Substitutions in a nanobody directed against a RelE/StbE family toxin

The target is a type II toxin-antitoxin system mRNA interferase toxin of the RelE/StbE family, from an Omnitrophica bacterium.

Target sequence: MSYILLRAFVKKFDSYRAIEQKTIVEVIDDIKKYFETNQASHGLRIKKLFGKIYEARINIHLRIAFFRNKDVVKFFCLGNHSDIQRCLKSFRKLLK

Starting nanobody, numbered sequentially along the chain: EVQLVESGGGLVQAGGSLRLSCVASGITVSLYSLAWYRQPPGNERDWVATIHRFGADYADSVKGRFTVSRDNAKNTLYLQMNSLEPEDTATYYCWDYDNEIWGQGTLVTVSS

Predicted structure:
Amino acid sequence: MSYILLRAFVKKFDSYRAIEQKTIVEVIDDIKKYFETNQASHGLRIKKLFGKIYEARINIHLRIAFFRNKDVVKFFCLGNHSDIQRCLKSFRKLLK
Amino acid sequence: EVQLVESGGGLVQAGGSLRLSCVASGITVSLYSLAWYRQPPGNERDWVATIHRFGADYADSVKGRFTVSRDNAKNTLYLQMNSLEPEDTATYYCWDYDNEIWGQGTLVTVSS
């Protein structure tokens, strides 16, 4: 399974404080475990947005958008609801 | 302009080691998810390894033998290949997921 962090995700990730960064990494690890074992951790909230685009909710202010196709997962957006909506407009290649 | 230039390929004896380089321009390698792919003769390109902000992922066929790394000062991605086998014979490419750009490739031939 290949996990890719696109530039927009990394840029946003680097803008958070260390404590939020730790939480984001923990949720990314939970997402990886879910796809590798098909077992979701208790607090993991993933929903399908459309096509192959998914959202994991970390908390009320923080979400991860990612693309999944068989053996590839691409994390392309991180932030609040508005940030996710902006990213979705920008990443049209993934929406094909 | 984004460019990726692979080098370091060659002929190596089975069990040997080789280090491939991918020099990048137009991007900063520390900020991007980059990958190595390989194309065996007469076959499709196969994923080998990805390096990203949090670490690296490897194909099962190369785990424990190959290590991807980067040198930020030289803006270069590396693939250290150890315990090479004839099945590792391929043209190796580096790939940029954001810009969707391939390098020209570097040929690795592993002799038995």

Every structure and effect on binding described here comes from computation, not experiment.

Judged against the starting design, which serves as the first reference, R53M confers diminished predicted binding. R53, in CDR2, rests against target V10 and forms a salt bridge with target D14. Methionine keeps a long, flexible side chain but has no charge, so leaving D14 without a partner is a plausible cost. The candidate has no reliable modelled pose and is set aside.

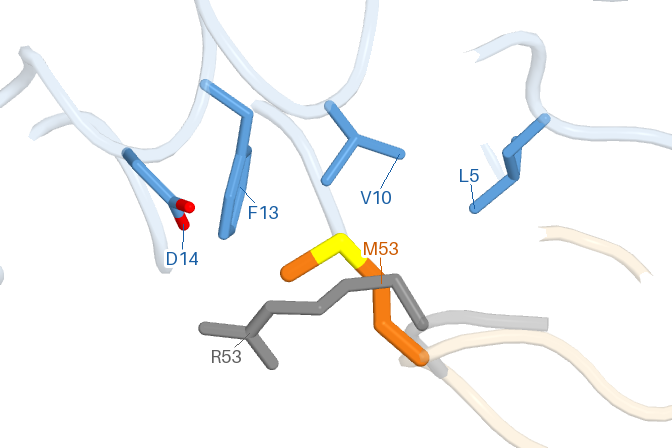
R53M near target V10, F13 and D14, with the old side chain gray, the new one orange and target residues blue. Only one of the repeated predictions is pictured each time, with dashes for its possible hydrogen bonds; the text follows the consensus of the predictions, so the two can differ.

Scoring places H52G/R53P far below the reference in predicted binding. H52, also in CDR2, lies against target L5. Glycine removes that side chain, while proline gives up the charge facing target D14 and restricts the loop backbone. With no dependable placement of the binder, these effects cannot be separated.

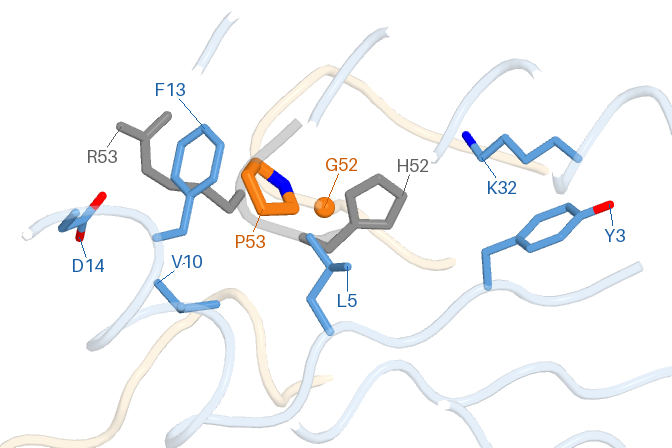
H52G/R53P overlaid on the reference pose, near target L5, V10 and D14.

Bearing the D98N substitution, the binder is predicted to bind much less strongly. D98, in CDR3, contacts target L6 and R7 and hydrogen-bonds to the R7 backbone. Asparagine is almost the same size but neutral. Although the new pose is uncertain, the result suggests that the carboxylate matters, as a strong hydrogen-bond acceptor beside a positive residue.

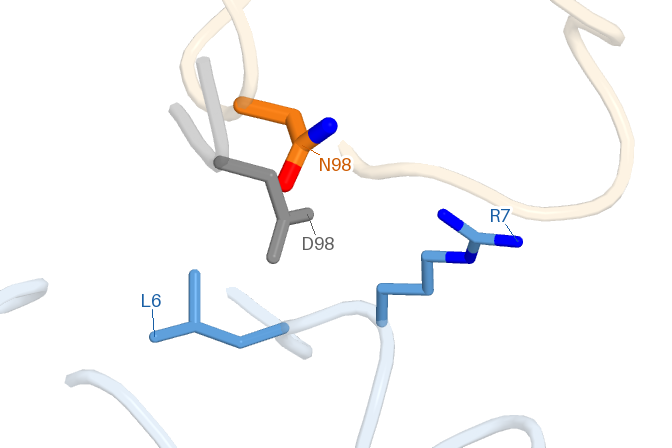
D98N beside target L6 and R7.

Y97Q, applied to this binder, yields a far looser predicted complex. Y97, in CDR3, sits against target I4. Glutamine is polar and flexible, and probably covers this hydrophobic side chain less well than an aromatic ring does. No trustworthy pose is available to check that reading.

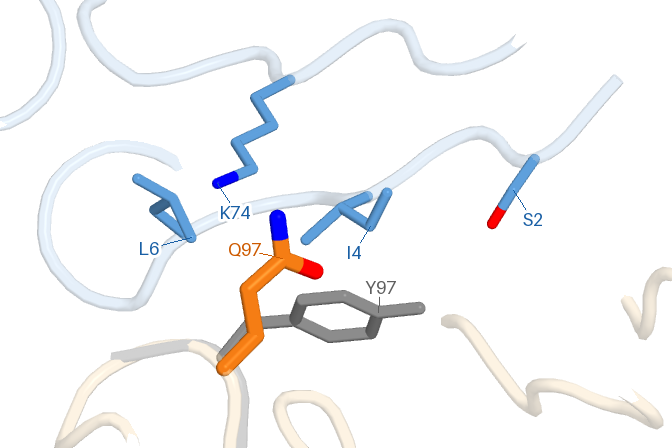
Y97Q overlaid on the reference pose, near target I4 and L6.

Relative to the reference, S33R/F54V makes the predicted interaction much weaker. S33, in CDR1, touches target I4 and hydrogen-bonds to the backbone of target L5. F54, in CDR2, reaches a hydrophobic patch formed by target L5, F9, F13, V25 and I28. Arginine may crowd the first site and valine may fall short of the second, but the candidate's placement is unresolved.

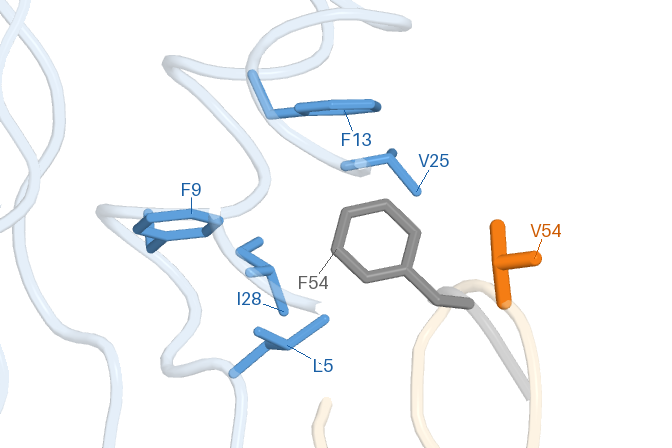
F54V overlaid on the reference pose, among target L5, F9, F13, V25 and I28.

According to the prediction, T50H/D98I makes the binder far worse at holding the target. T50, in CDR2, hydrogen-bonds to target S2, and histidine replaces its small hydroxyl-bearing side chain with a ring. Isoleucine at 98 cannot accept a side-chain hydrogen bond from target R7. Either change could explain why no convincing pose emerges.

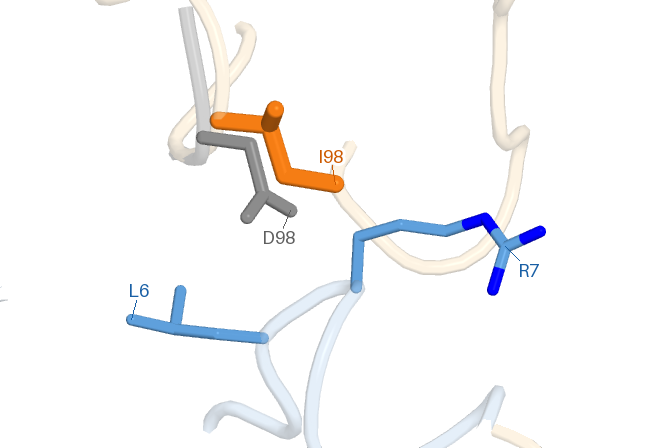
D98I overlaid on the reference pose, beside target L6 and R7.

Judged against the reference, L31Y/S33R confers greatly diminished predicted binding. L31, in CDR1, leans on target R7, and both substitutions add bulk to this loop. The pose is again unreliable. Arginine at 33 has now appeared in two poor candidates, which casts suspicion on it without isolating its effect.

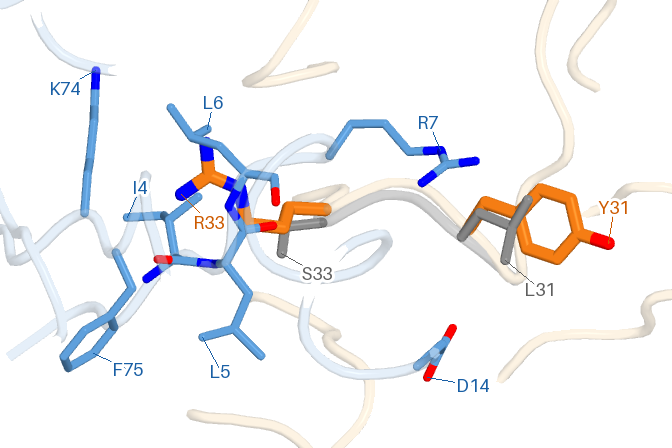
L31Y/S33R overlaid on the reference pose, near target I4, L5 and R7.

Scoring puts S33G well below the reference, with a large predicted loss. Glycine adds no bulk, so crowding is an unlikely cause. It lacks the serine hydroxyl and makes the backbone more flexible. The modelled complex is uncertain, but serine appears to contribute actively through its contact with target I4 and its hydrogen bond to target L5.

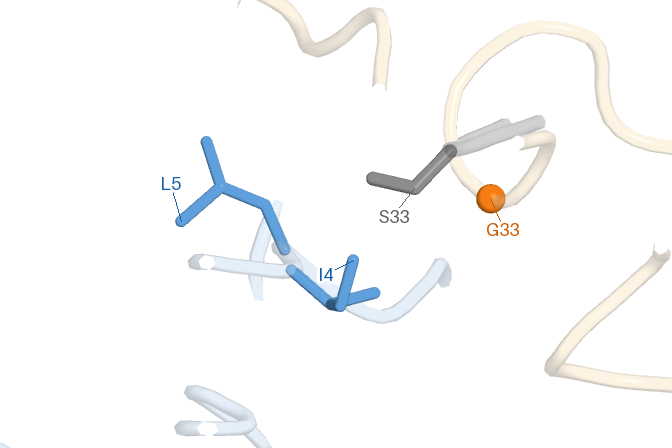
S33G beside target I4 and L5.

Bearing F54L/Y97F, the binder is predicted to bind more strongly. L54 keeps the contacts with target L5, F13 and V25 but no longer reaches F9 or I28. F97 covers target I4 as tyrosine did, so the hydroxyl is dispensable there. Both sites stay hydrophobic, yet these contacts do not explain the gain, and neither substitution can be credited alone. This candidate becomes the reference.

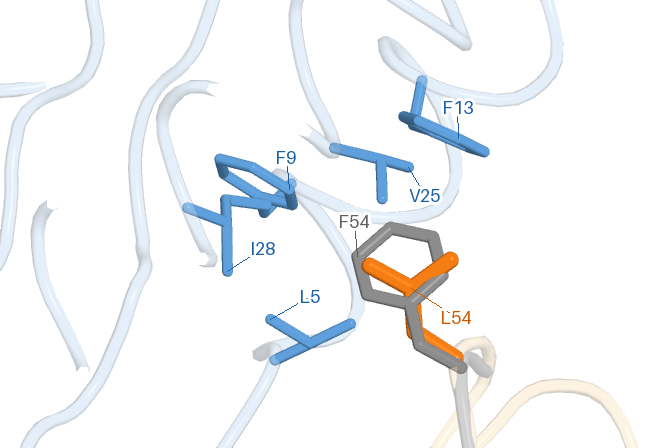
F54L among target L5, F9, F13, V25 and I28.

R53V/D98P, applied to the new reference, yields a much looser binder in the prediction. Here R53 touches target V10 and F13 and still pairs with D14. Valine gives up that salt bridge, while proline removes the carboxylate beside target R7. The candidate cannot be placed reliably, and losing the charge at either site has already proved costly.

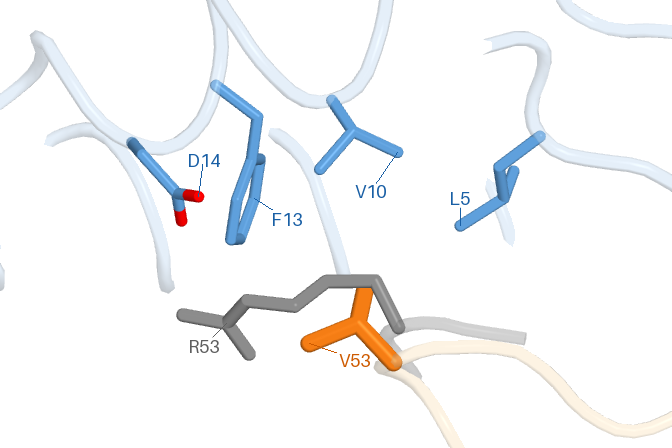
R53V overlaid on the reference pose, near target V10, F13 and D14.

Relative to the reference, Y32M/H52M makes the predicted interaction neither clearly stronger nor weaker. M32, in CDR1, retains the contact with target R7, and M52 extends along target Y3, I4 and L5. Binder L31 gains a contact with target K11, and binder E100 a salt bridge with target K74. However, framework W47 leaves target M1 and S2, and T50 loses its hydrogen bond to S2. The gains and losses seem to cancel, and the reference stays.

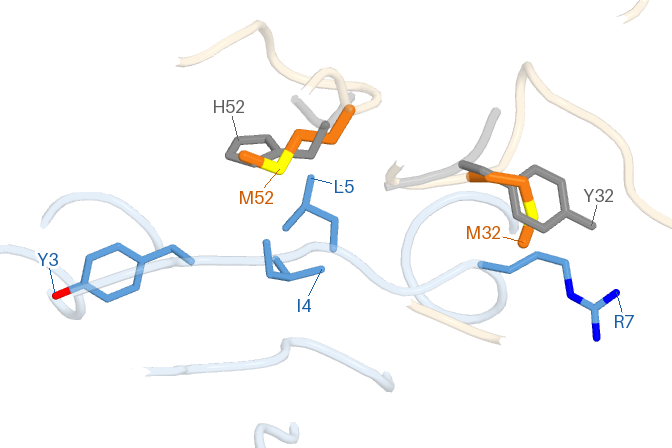
Y32M/H52M near target Y3, I4, L5 and R7.

According to the prediction, D57L/D98L leaves the binder much worse at holding the target. In the reference, D57 of CDR2 contacts target Y3, hydrogen-bonds to its backbone and forms a salt bridge with target K32. Leucine side chains can supply neither these polar interactions nor the one at 98. No credible pose results, and the role of 57 is not isolated.

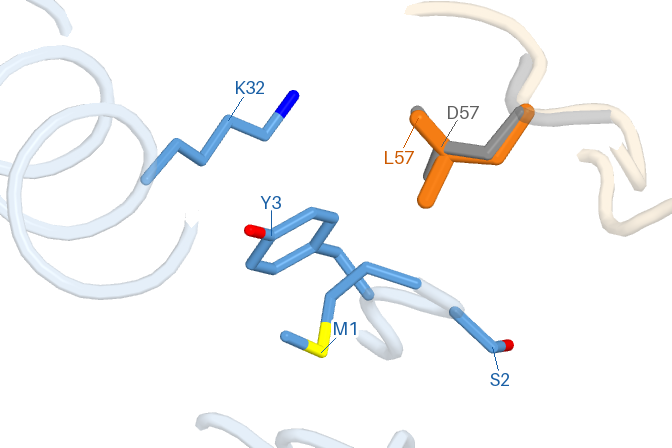
D57L overlaid on the reference pose, near target Y3 and K32.

Judged against the reference, H52I/F97Y confers sharply diminished predicted binding. Tyrosine at 97 contacted target I4 in the starting design, so suspicion falls more on isoleucine, whose branched, nonpolar side chain may fit poorly beside target L5. That remains an inference, since the pose is uncertain and both positions change.

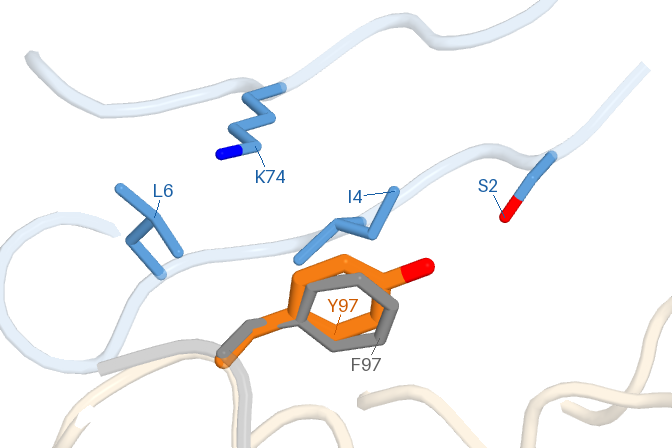
F97Y overlaid on the reference pose, near target I4 and L6.

Scoring places L54M/D98G far below the reference in predicted binding. Methionine preserves the hydrophobic character facing target L5, F13 and V25, whereas glycine removes the whole side chain beside target R7. Earlier results make the loss of D98 the likelier cause, though without a firm pose methionine cannot be cleared.

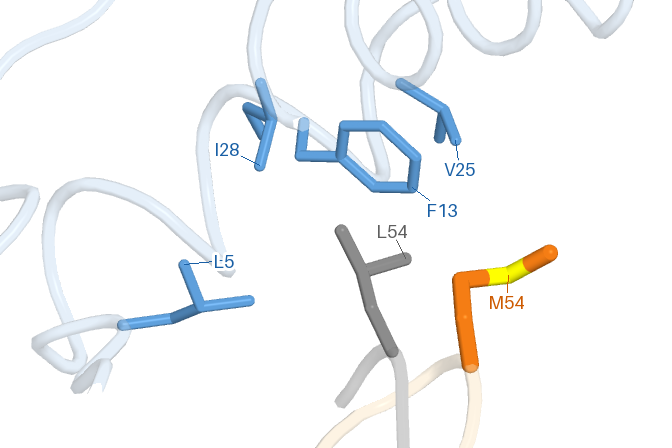
L54M overlaid on the reference pose, near target L5, F13 and V25.

Bearing R53P alone, the binder is expected to bind much less strongly, and its placement is unreliable. Proline cannot replace the long reach of arginine across target V10 and F13 to D14. As with R53M, the result suggests that this reference has no other good way to engage the acidic residue.

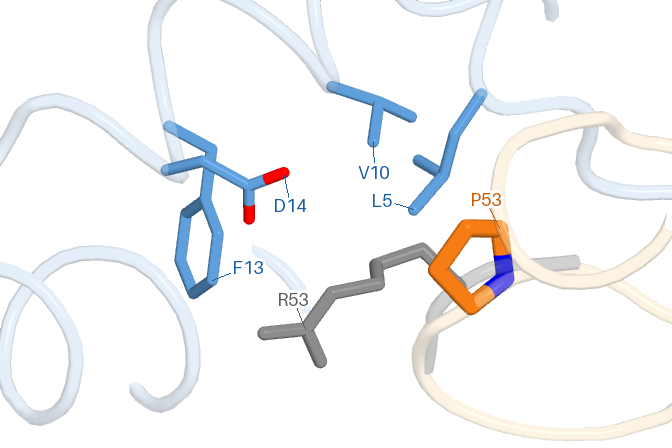
R53P near target L5, V10, F13 and D14.

L31R/H52N, applied to the reference, yields a tighter predicted binder. N52 keeps the contact with target L5 and adds a hydrogen bond to the backbone of target Y3, a good use of an amide beside a strand. R31 lies against target R7 despite their like charges, and binder R53 loses contact with target F13. The new hydrogen bond may outweigh these drawbacks, although neither substitution is tested alone. This candidate becomes the reference.

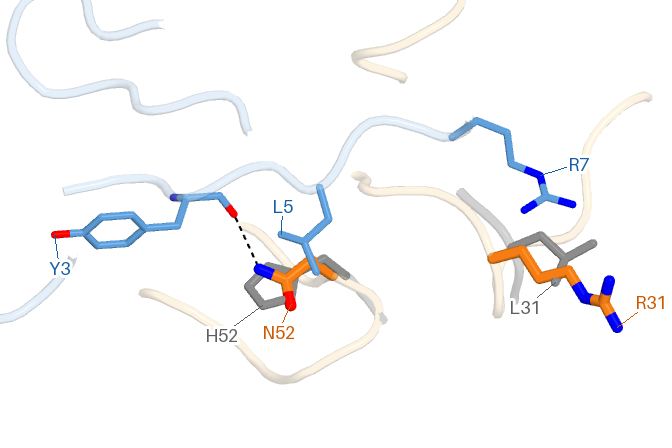
L31R/H52N near target Y3, L5 and R7.

Relative to this reference, S33W/D98S makes the predicted interaction far weaker. Tryptophan puts a large ring where serine approaches the backbone of target L5, and serine at 98 is shorter than aspartate and uncharged. The pose is unresolved, but the outcome agrees with the earlier single substitutions at both positions.

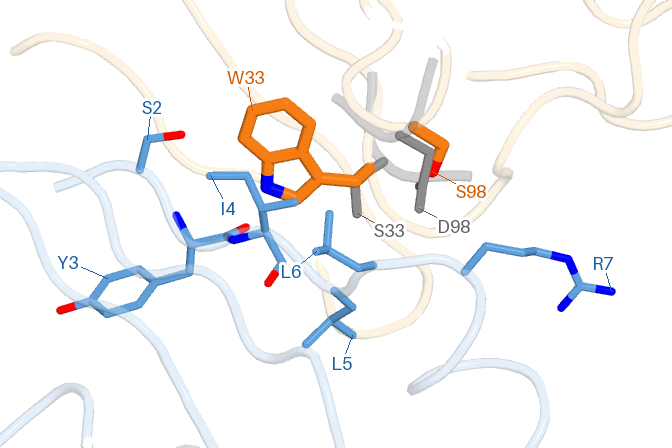
S33W/D98S overlaid on the reference pose, near target I4, L5, L6 and R7.

According to the prediction, R53P, now made alongside R31 and N52, makes the binder better at holding the target. P53 nestles against target L5 and V10. R31 gives up its packing against target R7, hydrogen-bonds to that residue through the backbone, touches target V10 and takes over the salt bridge with target D14. Binder D57 loses its salt bridge with target K32. The same substitution was harmful before L31R/H52N, probably because no second arginine could then serve D14. This candidate becomes the reference.

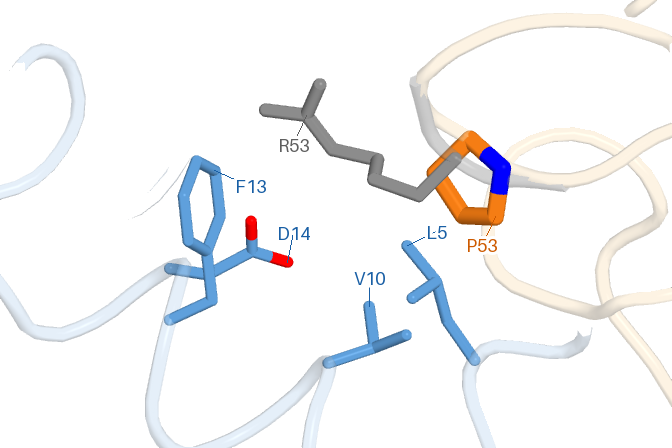
R53P near target L5, V10, F13 and D14.

Judged against that reference, D57W confers much diminished predicted binding. D57 now touches target S2 and hydrogen-bonds to the backbone of target Y3. Tryptophan is far larger and cannot accept that bond through its side chain. The pose is uncertain, but because the K32 salt bridge is already absent, the lost hydrogen bond or crowding is the likelier explanation.

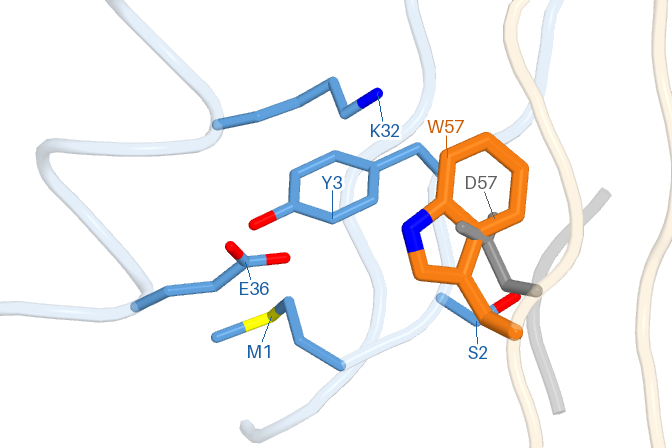
D57W near target S2, Y3 and K32.

The best design carries L31R/H52N/R53P/F54L/Y97F. It is predicted to bind far better than the starting nanobody, and its interface is modelled with confidence.

Final sequence: EVQLVESGGGLVQAGGSLRLSCVASGITVSRYSLAWYRQPPGNERDWVATINPLGADYADSVKGRFTVSRDNAKNTLYLQMNSLEPEDTATYYCWDFDNEIWGQGTLVTVSS

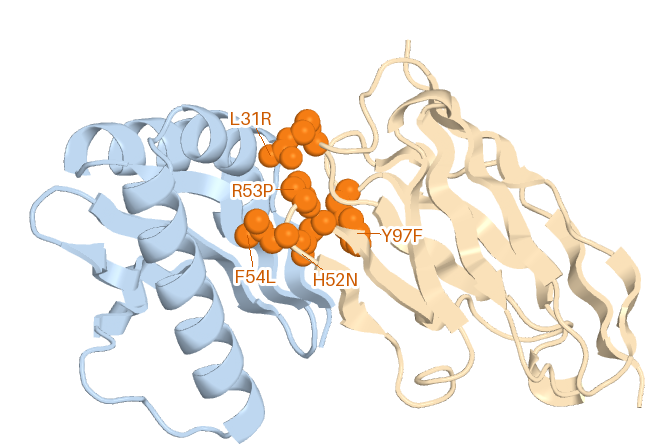
The whole final complex, with the target pale blue, the binder pale orange and side chains that differ from the start as orange spheres.

The predictions favor a binder that follows the target's N-terminal strand and the start of the next helix with compact polar side chains. Binder T50 hydrogen-bonds to target S2, N52 and D57 to the Y3 backbone, S33 to the L5 backbone, and D98 to the R7 backbone. S33, D57 and D98 each suffer from replacement on their own, and even asparagine is a poor substitute at 98.

Hydrophobic side chains are favored around these bonds: an aromatic ring at 97 over target I4, leucine at 54 against target L5, F13 and V25, and proline at 53 against target L5 and V10. Binder W47 and Y32 add contacts with target S2 and R7, and binder E100 pairs with target K93. Target D14 appears to need a positive partner, which arginine can supply from either 53 or 31.

The predictions disfavor glycine or bulk at 33, a large aromatic at 57, glutamine at 97, loss of the carboxylate at 98, and removal of R53 before another residue can take its place at target D14.